Biochemist: The target is a type II toxin-antitoxin system RelE/ParE family toxin from Alphaproteobacteria.

Target sequence: MKPYRVRYRPQAEADLDAIHDWLANVASTSRADAYVDQIIAHCDSFADLPHRGTMRDDLAPGLRTTPWRKRLTIGFRVFEEVREVAVVFIAWRGRNIDDIAELD

Starting nanobody sequence: QVQLQESGGGLVQPGGSLRLSCAASGSISSFDILGWYRQAPGKQRELVAAINSDGSTEYADSVKGRFTISRDNAKNTVYLQMNSLKPEDTAVYYCTAYLYEKKTLYWGQGTQVTVSS

Computed backbone of the complex, before any changes:
């Protein structure tokens, strides 16, 4: 089974930056780096485990969401013909994600 | 090195139940993602269930409400309780383990589950 390519959309990149900035401010840059690295490691696993999560077509066509560490929701789409996983957003649990879906 | 060994497969009638177990061994004491895949004859492998290190679970739509994944971190063992089995559940079931550090998905040898009258 060939792995999928994992790509991060601009919103997901901005979300990672925001998570890093927040954690660096309330804890340390070192802990922010480690936490973001763990998020990226999990998203990178979609290369081998792409069909994760719950389908959320109610929010956006083709959207899947999966929880991470009971704190985050990761939104992603799987494009079968090009074998790609696009990470769309990374949101704190309870964050309104309707406006993220409108920007996709 | 990571070694995964499945057990609990077999022949069962429609509506029946089976419990699969997967024991892990080797120098690695924990895994970041544990799961079960299955492959029916002539089909691609598909994810059945996954359990993350935080205990959160994910299921294929076709098994939601019927199958339950669980793990015992102290024993590096993952379980799949399969209830209300249907003929379409017939497949070889593979235990899987993923390590973030290695960026590698490890596979067991598989156990046959057959659901037929």
């Amino acid at each position: 089974m060939k792995p999928y390519r994992v790509r991060y959309r601009p919103q997901a990149e901005a979300d990672l930056d925001a998570i890093h900035d927040w954690l660096a401010n309330v804890a340390s840059t070192s802990r922010a780096d480690a936490y973001v690295d763990q998020i990226i490691a999990h998203c990178d696993s979609f290369a081998d485990l792409p069909h994760r999560g719950t389908m959320r077509d109610d929010l956006a066509p083709g959207l899947r969401t999966t929880p991470w560490r009971k704190r985050l929701t990761i939104g992603f789409r799987v494009f079968e013909e090009v074998r790609e996983v696009a990470v769309v957003f990374i949101a704190w649990r309870g964050r309104n994600i309707d406006d993220i879906a409108e920007l996709d | 090195q990571v070694q995964l060994q499945e057990s609990g497969g077999g022949l069962v009638q429609p509506g029946g139940s089976l419990r699969l177990s997967c024991a892990a061994s080797g120098s690695i004491s924990s895994f970041d993602i544990l799961g079960w895949y299955r492959q029916a004859p002539g089909k691609q492998r598909e994810l059945v269930a996954a359990i993350n290190s935080d205990g959160s679970t994910e299921y294929a739509d076709s098994v939601k409400g019927r199958f339950t994944i669980s793990r015992d971190n102290a024993k590096n063992t993952v379980y799949l309780q399969m209830n209300s089995l249907k003929p379409e559940d017939t497949a070889v079931y593979y235990c899987t383990a993923y390590l973030y550090e290695k960026k590698t998905l490890y596979w067991g040898q598989g156990t046959q589950v057959t659901v037929s009258s």

Structural biologist: All structures and outcomes here are predictions about the interface, and none has been checked by experiment.

Biochemist: How does the first trial, A50V with Y98N, fare?

Structural biologist: It ranks far lower than the starting design, which remains the parent, meaning the best design so far. In the parent, binder Ala50 in CDR2 only grazes target Arg52, while Tyr98 in CDR3 rests against the target's Ser45, Asp48 and Leu49. The variant has no reliable predicted placement. Losing the broad tyrosine ring may matter, but the two swaps cannot be separated here.

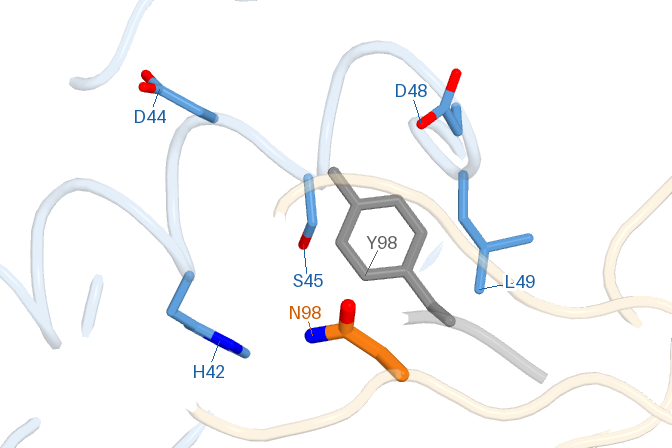
Y98N near target Ser45, Asp48 and Leu49, with the old side chain gray, the new one orange and target residues blue. Each close-up shows one of several predicted models, with close polar atoms joined by dashes; the text counts only contacts that most of the models share.

Biochemist: What about Y98H on its own?

Structural biologist: That is far inferior by the score. Tyrosine's packing against target Ser45, Asp48 and Leu49 gives way to an uncertain pose. Histidine is aromatic but smaller and more polar, so I infer that a ring alone is not enough.

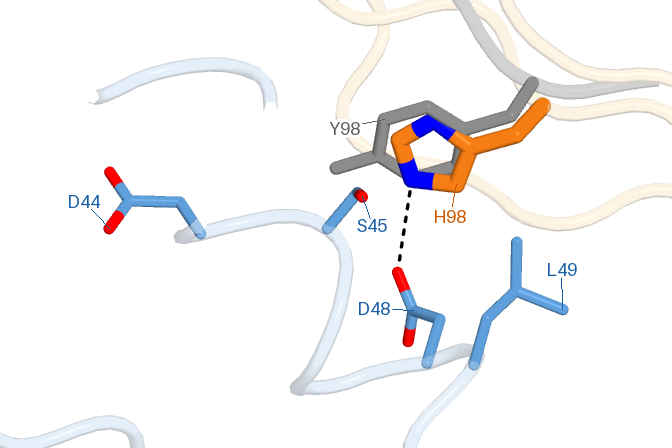
Y98H beside target Asp44, Ser45, Asp48 and Leu49.

Biochemist: What does L105F do?

Structural biologist: It ranks far higher and becomes the parent. In CDR3, Leu105 touches target Asp48 and Leu49; phenylalanine keeps both and reaches Ser45 too. Its broad, flat ring plausibly covers this junction of helix and loop better.

The whole binder also shifts. Its framework Gln44 now meets target His51 and hydrogen-bonds to target Glu80, and its Arg45 lies against target Leu49. In exchange, binder Ile33 leaves that leucine, and hydrogen bonds are lost from binder Asn52 to target Arg52 and from binder Asp54 to the backbone of target Arg69.

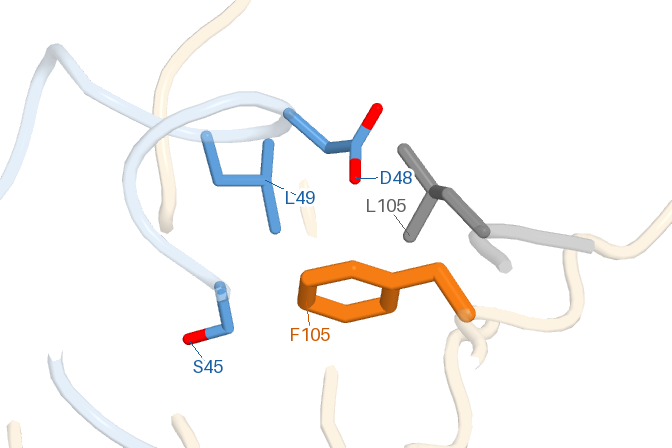
L105F with target Ser45, Asp48 and Leu49.

Biochemist: And S56T together with F105L?

Structural biologist: The pair ranks far lower than the new parent. Ser56 in CDR2 touches target Arg69 and Lys70, whereas Thr56 makes no lasting contact here. Binder Leu105 gives up target Ser45, the pose shifts, and the new framework contacts disappear as some of the starting ones return. Undoing L105F is the likely cause, though S56T is not tested separately.

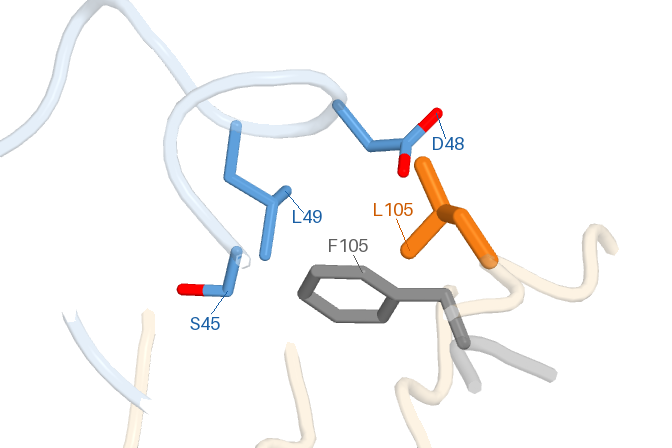
F105L with target Ser45, Asp48 and Leu49.

Biochemist: Suppose F105L is paired with Y98R.

Structural biologist: By the score, that is far inferior. In the parent, Tyr98 lies against target Ala41 and Ser45 and hydrogen-bonds to the Ala41 backbone, with the binder's Phe105 further along the helix. With both rings gone, no dependable pose emerges. Arginine might seem suited to the acidic residues nearby, but its charge does not rescue this combination.

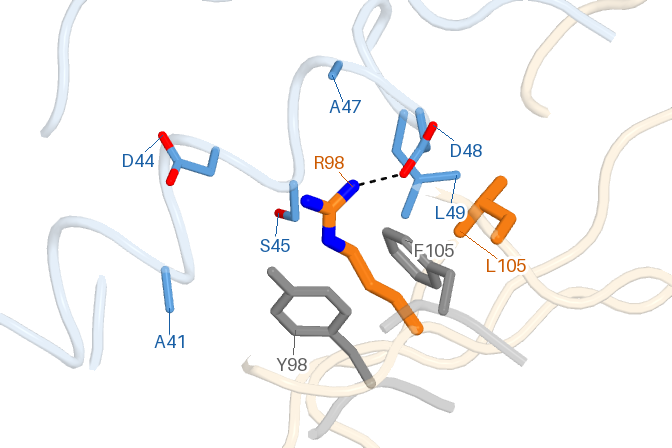
Y98R and F105L near target Ala41, Asp44, Ser45, Asp48 and Leu49.

Biochemist: How do S56L and F105H turn out?

Structural biologist: They rank far lower. The parent's Ser56 sits against target Arg69 and Lys70, and its Phe105 covers target Ser45, Asp48 and Leu49, but the variant cannot be placed with confidence. A greasy leucine may suit the charged loop poorly, or a polar histidine may suit Leu49 poorly; either could be responsible.

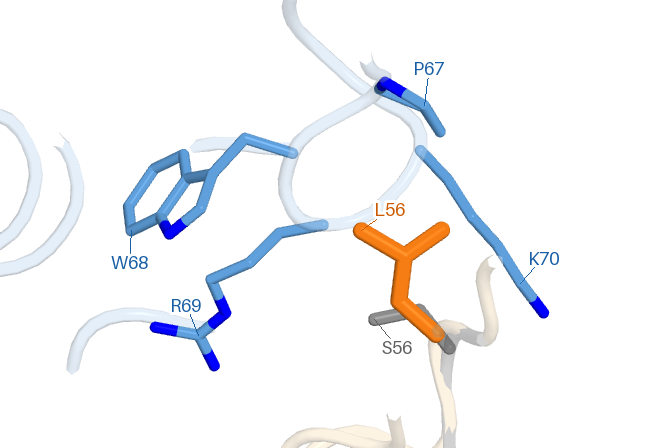
S56L laid onto the parent's pose, near target Pro67, Trp68, Arg69 and Lys70.

Biochemist: What happens with Y100W?

Structural biologist: The result is far inferior by the score. Tyr100 in CDR3 nestles among target Gln38, Ala41, His42 and Trp68, hydrogen-bonding to the latter two. Tryptophan leaves the pose unresolved. It is bulkier and has no hydroxyl, so it probably cannot reproduce that mix of shape and hydrogen bonding.

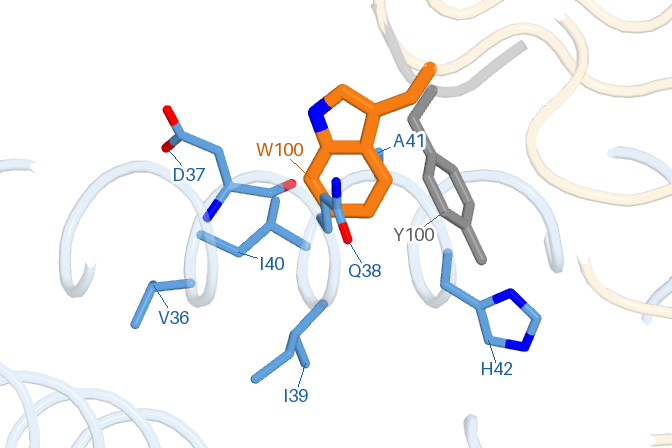
Y100W laid onto the parent's pose, near target Gln38, Ala41 and His42.

Biochemist: Where does Y98F with K103N rank?

Structural biologist: Far lower than the parent, with no trustworthy pose. Phenylalanine lacks the hydroxyl that binder Tyr98 can offer to the backbone of target Ala41. In the same CDR3 loop, Lys103 touches Ala41 and forms a salt bridge with target Asp44, which neutral asparagine cannot do. Both losses could count, and this trial does not tell them apart.

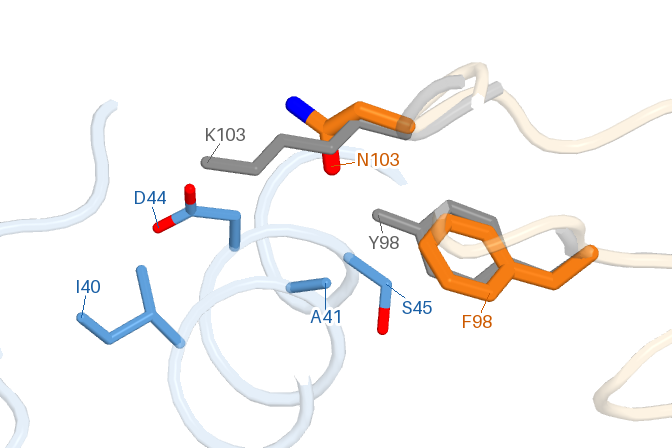
K103N and Y98F overlaid on the parent's pose, with target Ile40, Ala41, Asp44 and Ser45.

Biochemist: And the single swap D54Y?

Structural biologist: It is far inferior by the score. Asp54 in CDR2 forms a salt bridge with target Arg69, and with tyrosine there the binder's position becomes uncertain. A short acidic side chain gives way to a large neutral one, so lost charge and added bulk are both plausible causes.

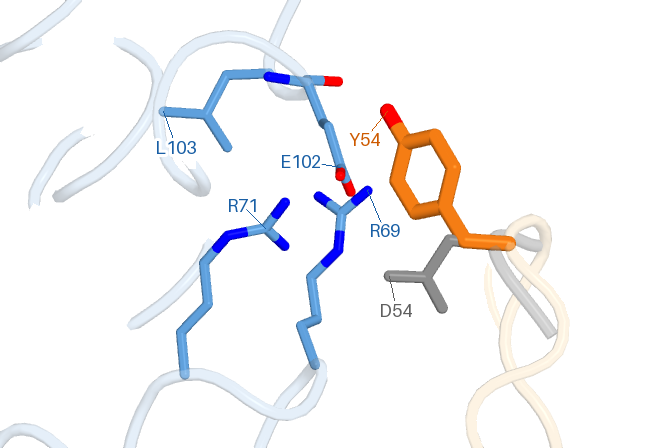
D54Y overlaid on the parent's pose, near target Arg69 and Arg71.

Biochemist: What comes of T96G?

Structural biologist: It ranks lower, though the drop is less severe. Thr96, at the base of CDR3, just brushes target Leu49, and glycine has no consistent contact. Elsewhere, binder Ile33 gains target His42 and binder Gln44 hydrogen-bonds to target Tyr4, but the salt bridge to target Arg69 and the packing of binder Tyr98 against target Ala41 are lost. Glycine may loosen the loop, although the contacts do not establish that.

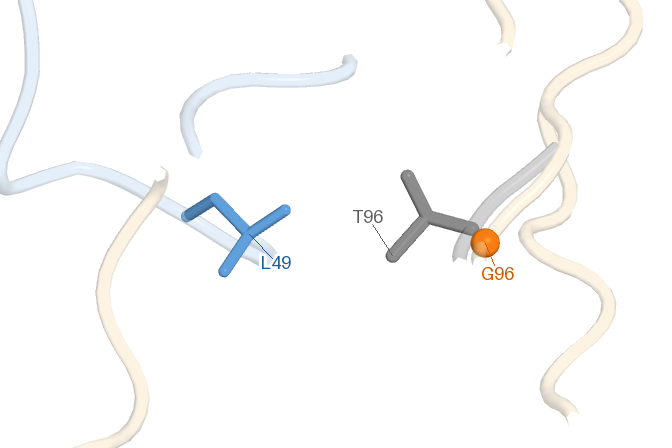
T96G beside target Leu49.

Biochemist: How about Y98L with F105V?

Structural biologist: That trial ranks far lower. The parent's two rings span the target from Ala41 through Ser45 to Leu49, while the smaller aliphatic pair yields no convincing pose. Hydrophobic character alone seems insufficient at one or both positions.

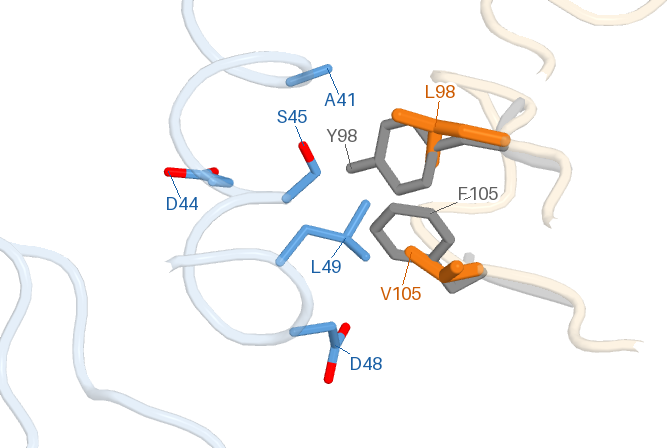
F105V and Y98L near target Ala41, Ser45, Asp48 and Leu49.

Biochemist: And F105I alone?

Structural biologist: It too is far inferior by the score. The parent's Phe105 covers target Ser45, Asp48 and Leu49, and this swap is enough to leave the placement in doubt. Since leucine also trails phenylalanine, I infer that the patch favors a flat, nonpolar ring over a branched chain.

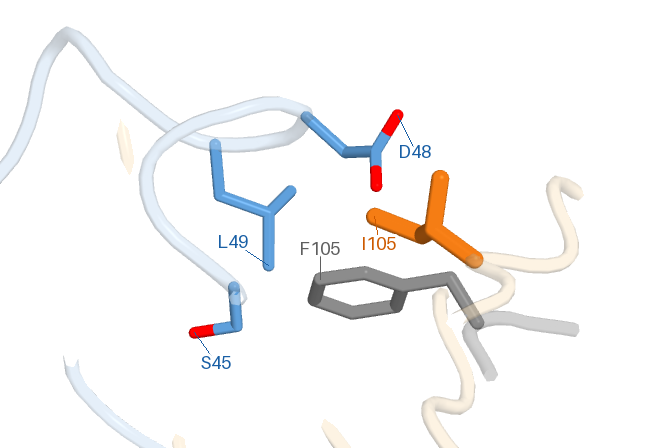
F105I beside target Ser45, Asp48 and Leu49.

Biochemist: What do S56T and K103R do together?

Structural biologist: They are superior by the score, and both carry forward into a new parent. Binder Arg103 keeps lysine's contact with target Ala41 and its salt bridge to target Asp44, and adds a bridge to target Asp37. Binder Thr56 touches target Arg69 but no longer Lys70. Binder Asp54 takes over from Asn52 in packing against that arginine, while binder Tyr98 and Tyr100 lose packing against target Ala41 and Trp68, respectively.

Arginine's long reach and broad charged group, engaging acids two helical turns apart, offer an appealing explanation, but neither swap is isolated.

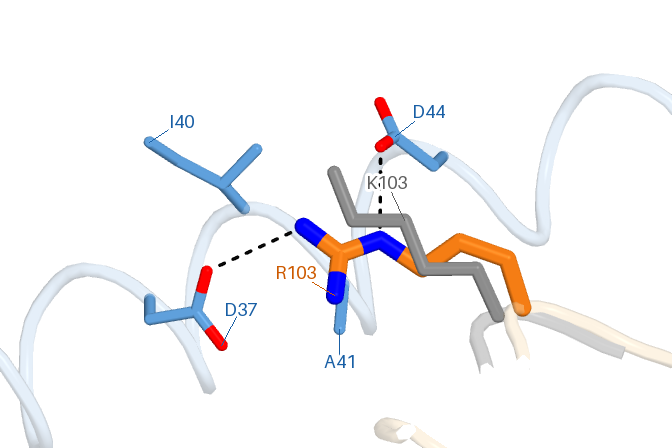
K103R with target Asp37, Ile40, Ala41 and Asp44.

Biochemist: How does Y100Q compare with that parent?

Structural biologist: It ranks far lower. Binder Tyr100 lies against target Gln38, Ala41 and His42 and still hydrogen-bonds to His42 and Trp68; glutamine gives no reliable pose. An amide can form hydrogen bonds too, so the ring's reach and rigid surface probably matter.

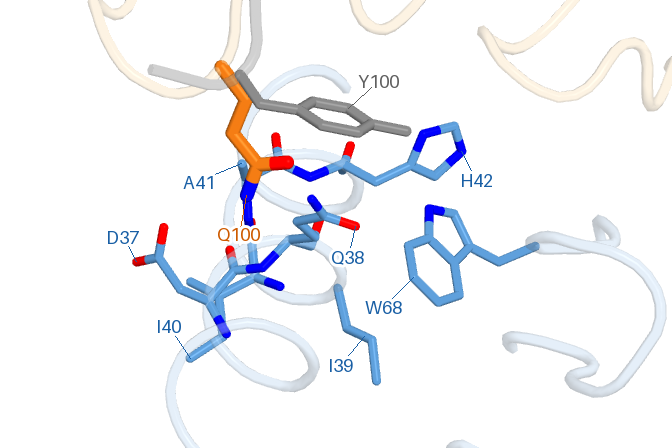
Y100Q placed on the parent's pose, near target Gln38, Ala41, His42 and Trp68.

Biochemist: What about E58L combined with Y100W?

Structural biologist: The combination is far inferior by the score, and its pose is uncertain. Glu58 in CDR2 packs against target Arg52, forms a salt bridge with it, and hydrogen-bonds to the target's Gly53 backbone and Thr66. Leucine's side chain cannot make those polar links. However, Y100W alone already ranks far lower in an earlier parent, so the cost of E58L is unknown.

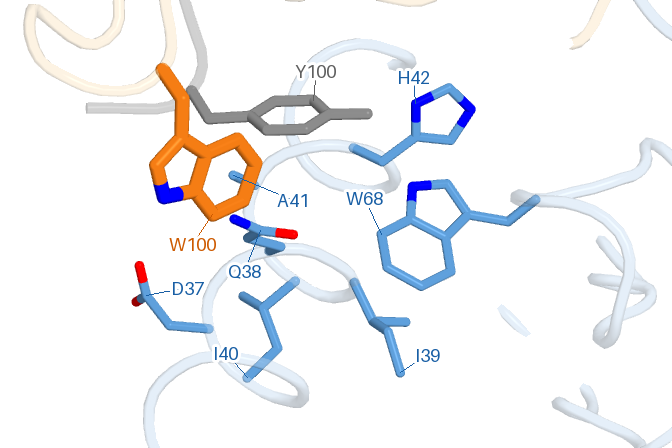
Y100W placed on the parent's pose, near target Gln38, Ala41, His42 and Trp68.

Biochemist: What is the outcome for R103T?

Structural biologist: It ranks far lower, and the binder finds no well-defined position. Threonine is short and uncharged, so it cannot replace arginine's salt bridges to target Asp37 and Asp44. As a lone swap, it supports the idea that this acidic helix face favors a long, positive side chain.

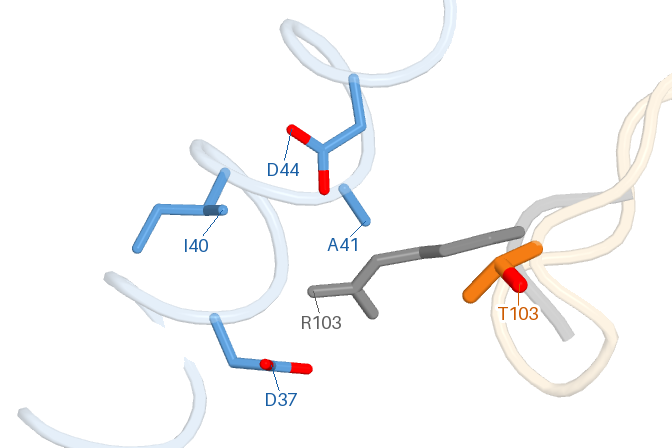
R103T laid onto the parent's pose, with target Asp37, Ile40, Ala41 and Asp44.

Biochemist: And D54E?

Structural biologist: By the score it is far inferior. In this parent, Asp54 rests against target Arg69, and the longer glutamate forms a salt bridge with it. That looks favorable, so the contacts do not explain the result. A new salt bridge does not guarantee a higher rank.

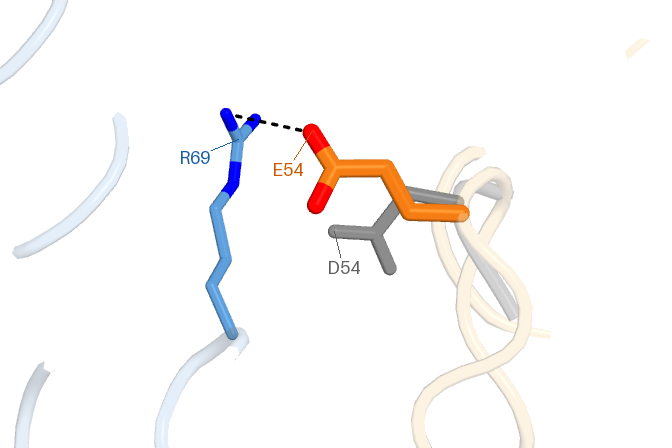
D54E beside target Arg69.

Biochemist: How do E58D and R103H fare?

Structural biologist: Together they rank far lower, with no dependable placement. Aspartate keeps the charge of binder Glu58 but may fall short of target Arg52, Gly53 and Thr66. Histidine is shorter than arginine and mostly neutral, making it an unlikely partner for both target Asp37 and Asp44. Either swap could account for the drop.

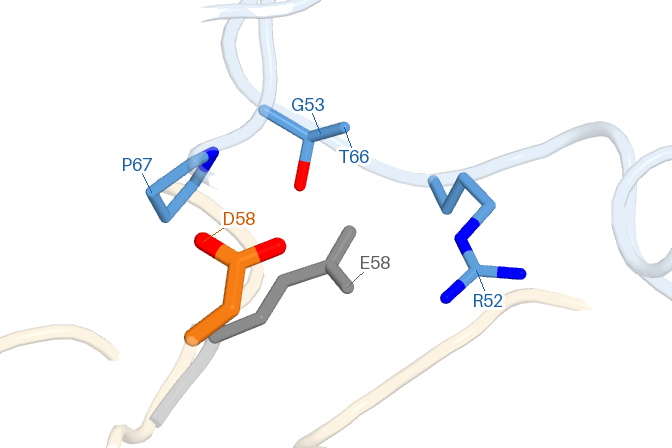
E58D laid onto the parent's pose, with target Arg52, Gly53, Thr66 and Pro67.

Biochemist: What does Y100H give?

Structural biologist: A design far inferior by the score. Tyrosine's packing on the target helix and its hydrogen bonds to target His42 and Trp68 give way to an unresolved pose. Histidine, glutamine and tryptophan all fall short here, which suggests that the site favors tyrosine's particular ring with a hydroxyl at its tip.

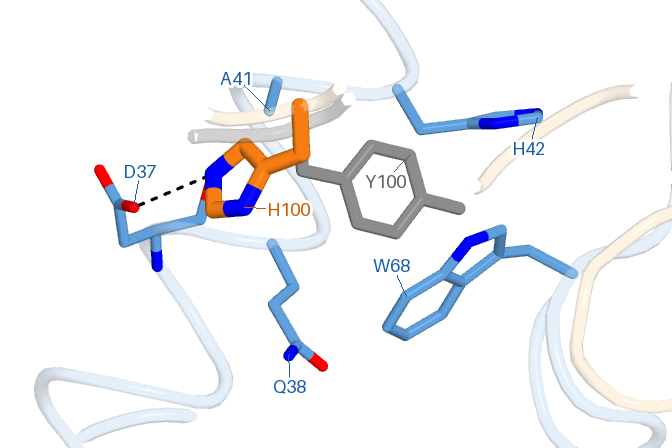
Y100H near target Gln38, Ala41, His42 and Trp68.

Biochemist: Which design ranks highest overall?

Structural biologist: The one carrying S56T, K103R and L105F. It ranks far higher than the start, and its predicted interface is moderately confident.

Final sequence: QVQLQESGGGLVQPGGSLRLSCAASGSISSFDILGWYRQAPGKQRELVAAINSDGTTEYADSVKGRFTISRDNAKNTVYLQMNSLKPEDTAVYYCTAYLYEKRTFYWGQGTQVTVSS

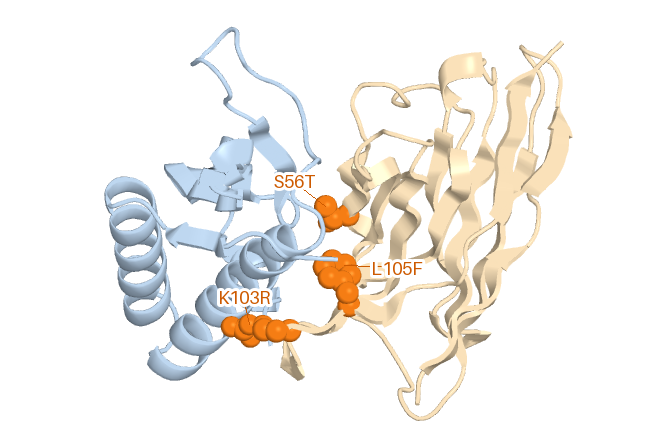
The final complex, with the target pale blue, the binder pale orange and the side chains that differ from the start as orange spheres.

Biochemist: So what does this target want from a binder?

Structural biologist: The predictions favor a CDR3 that follows the target helix from Asp37 to Asp48 with three rings and a positive charge. On the binder, that means tyrosine at 98 to hydrogen-bond to the target's Ala41 backbone, and tyrosine at 100 for target His42 and Trp68. It also means phenylalanine at 105 to cover target Ser45, Asp48 and Leu49, and a long, basic residue at 103, where arginine reaches both target Asp37 and Asp44.

In CDR2, the favored design has Glu58 linking target Arg52, Gly53 and Thr66, though that position is only ever changed alongside another. Binder Asp54 and a small residue at 56 sit against target Arg69. The framework contributes too: its Tyr37, Gln44, Arg45, Leu47, Asp61, Lys64 and Trp107 meet the target stretch from Asp48 to Met55.

The predictions disfavor replacing either CDR3 tyrosine at 98 or 100, putting a branched aliphatic chain at 105, making 103 short and neutral, placing glycine at 96, and enlarging the binder's Asp54, even when its charge is kept.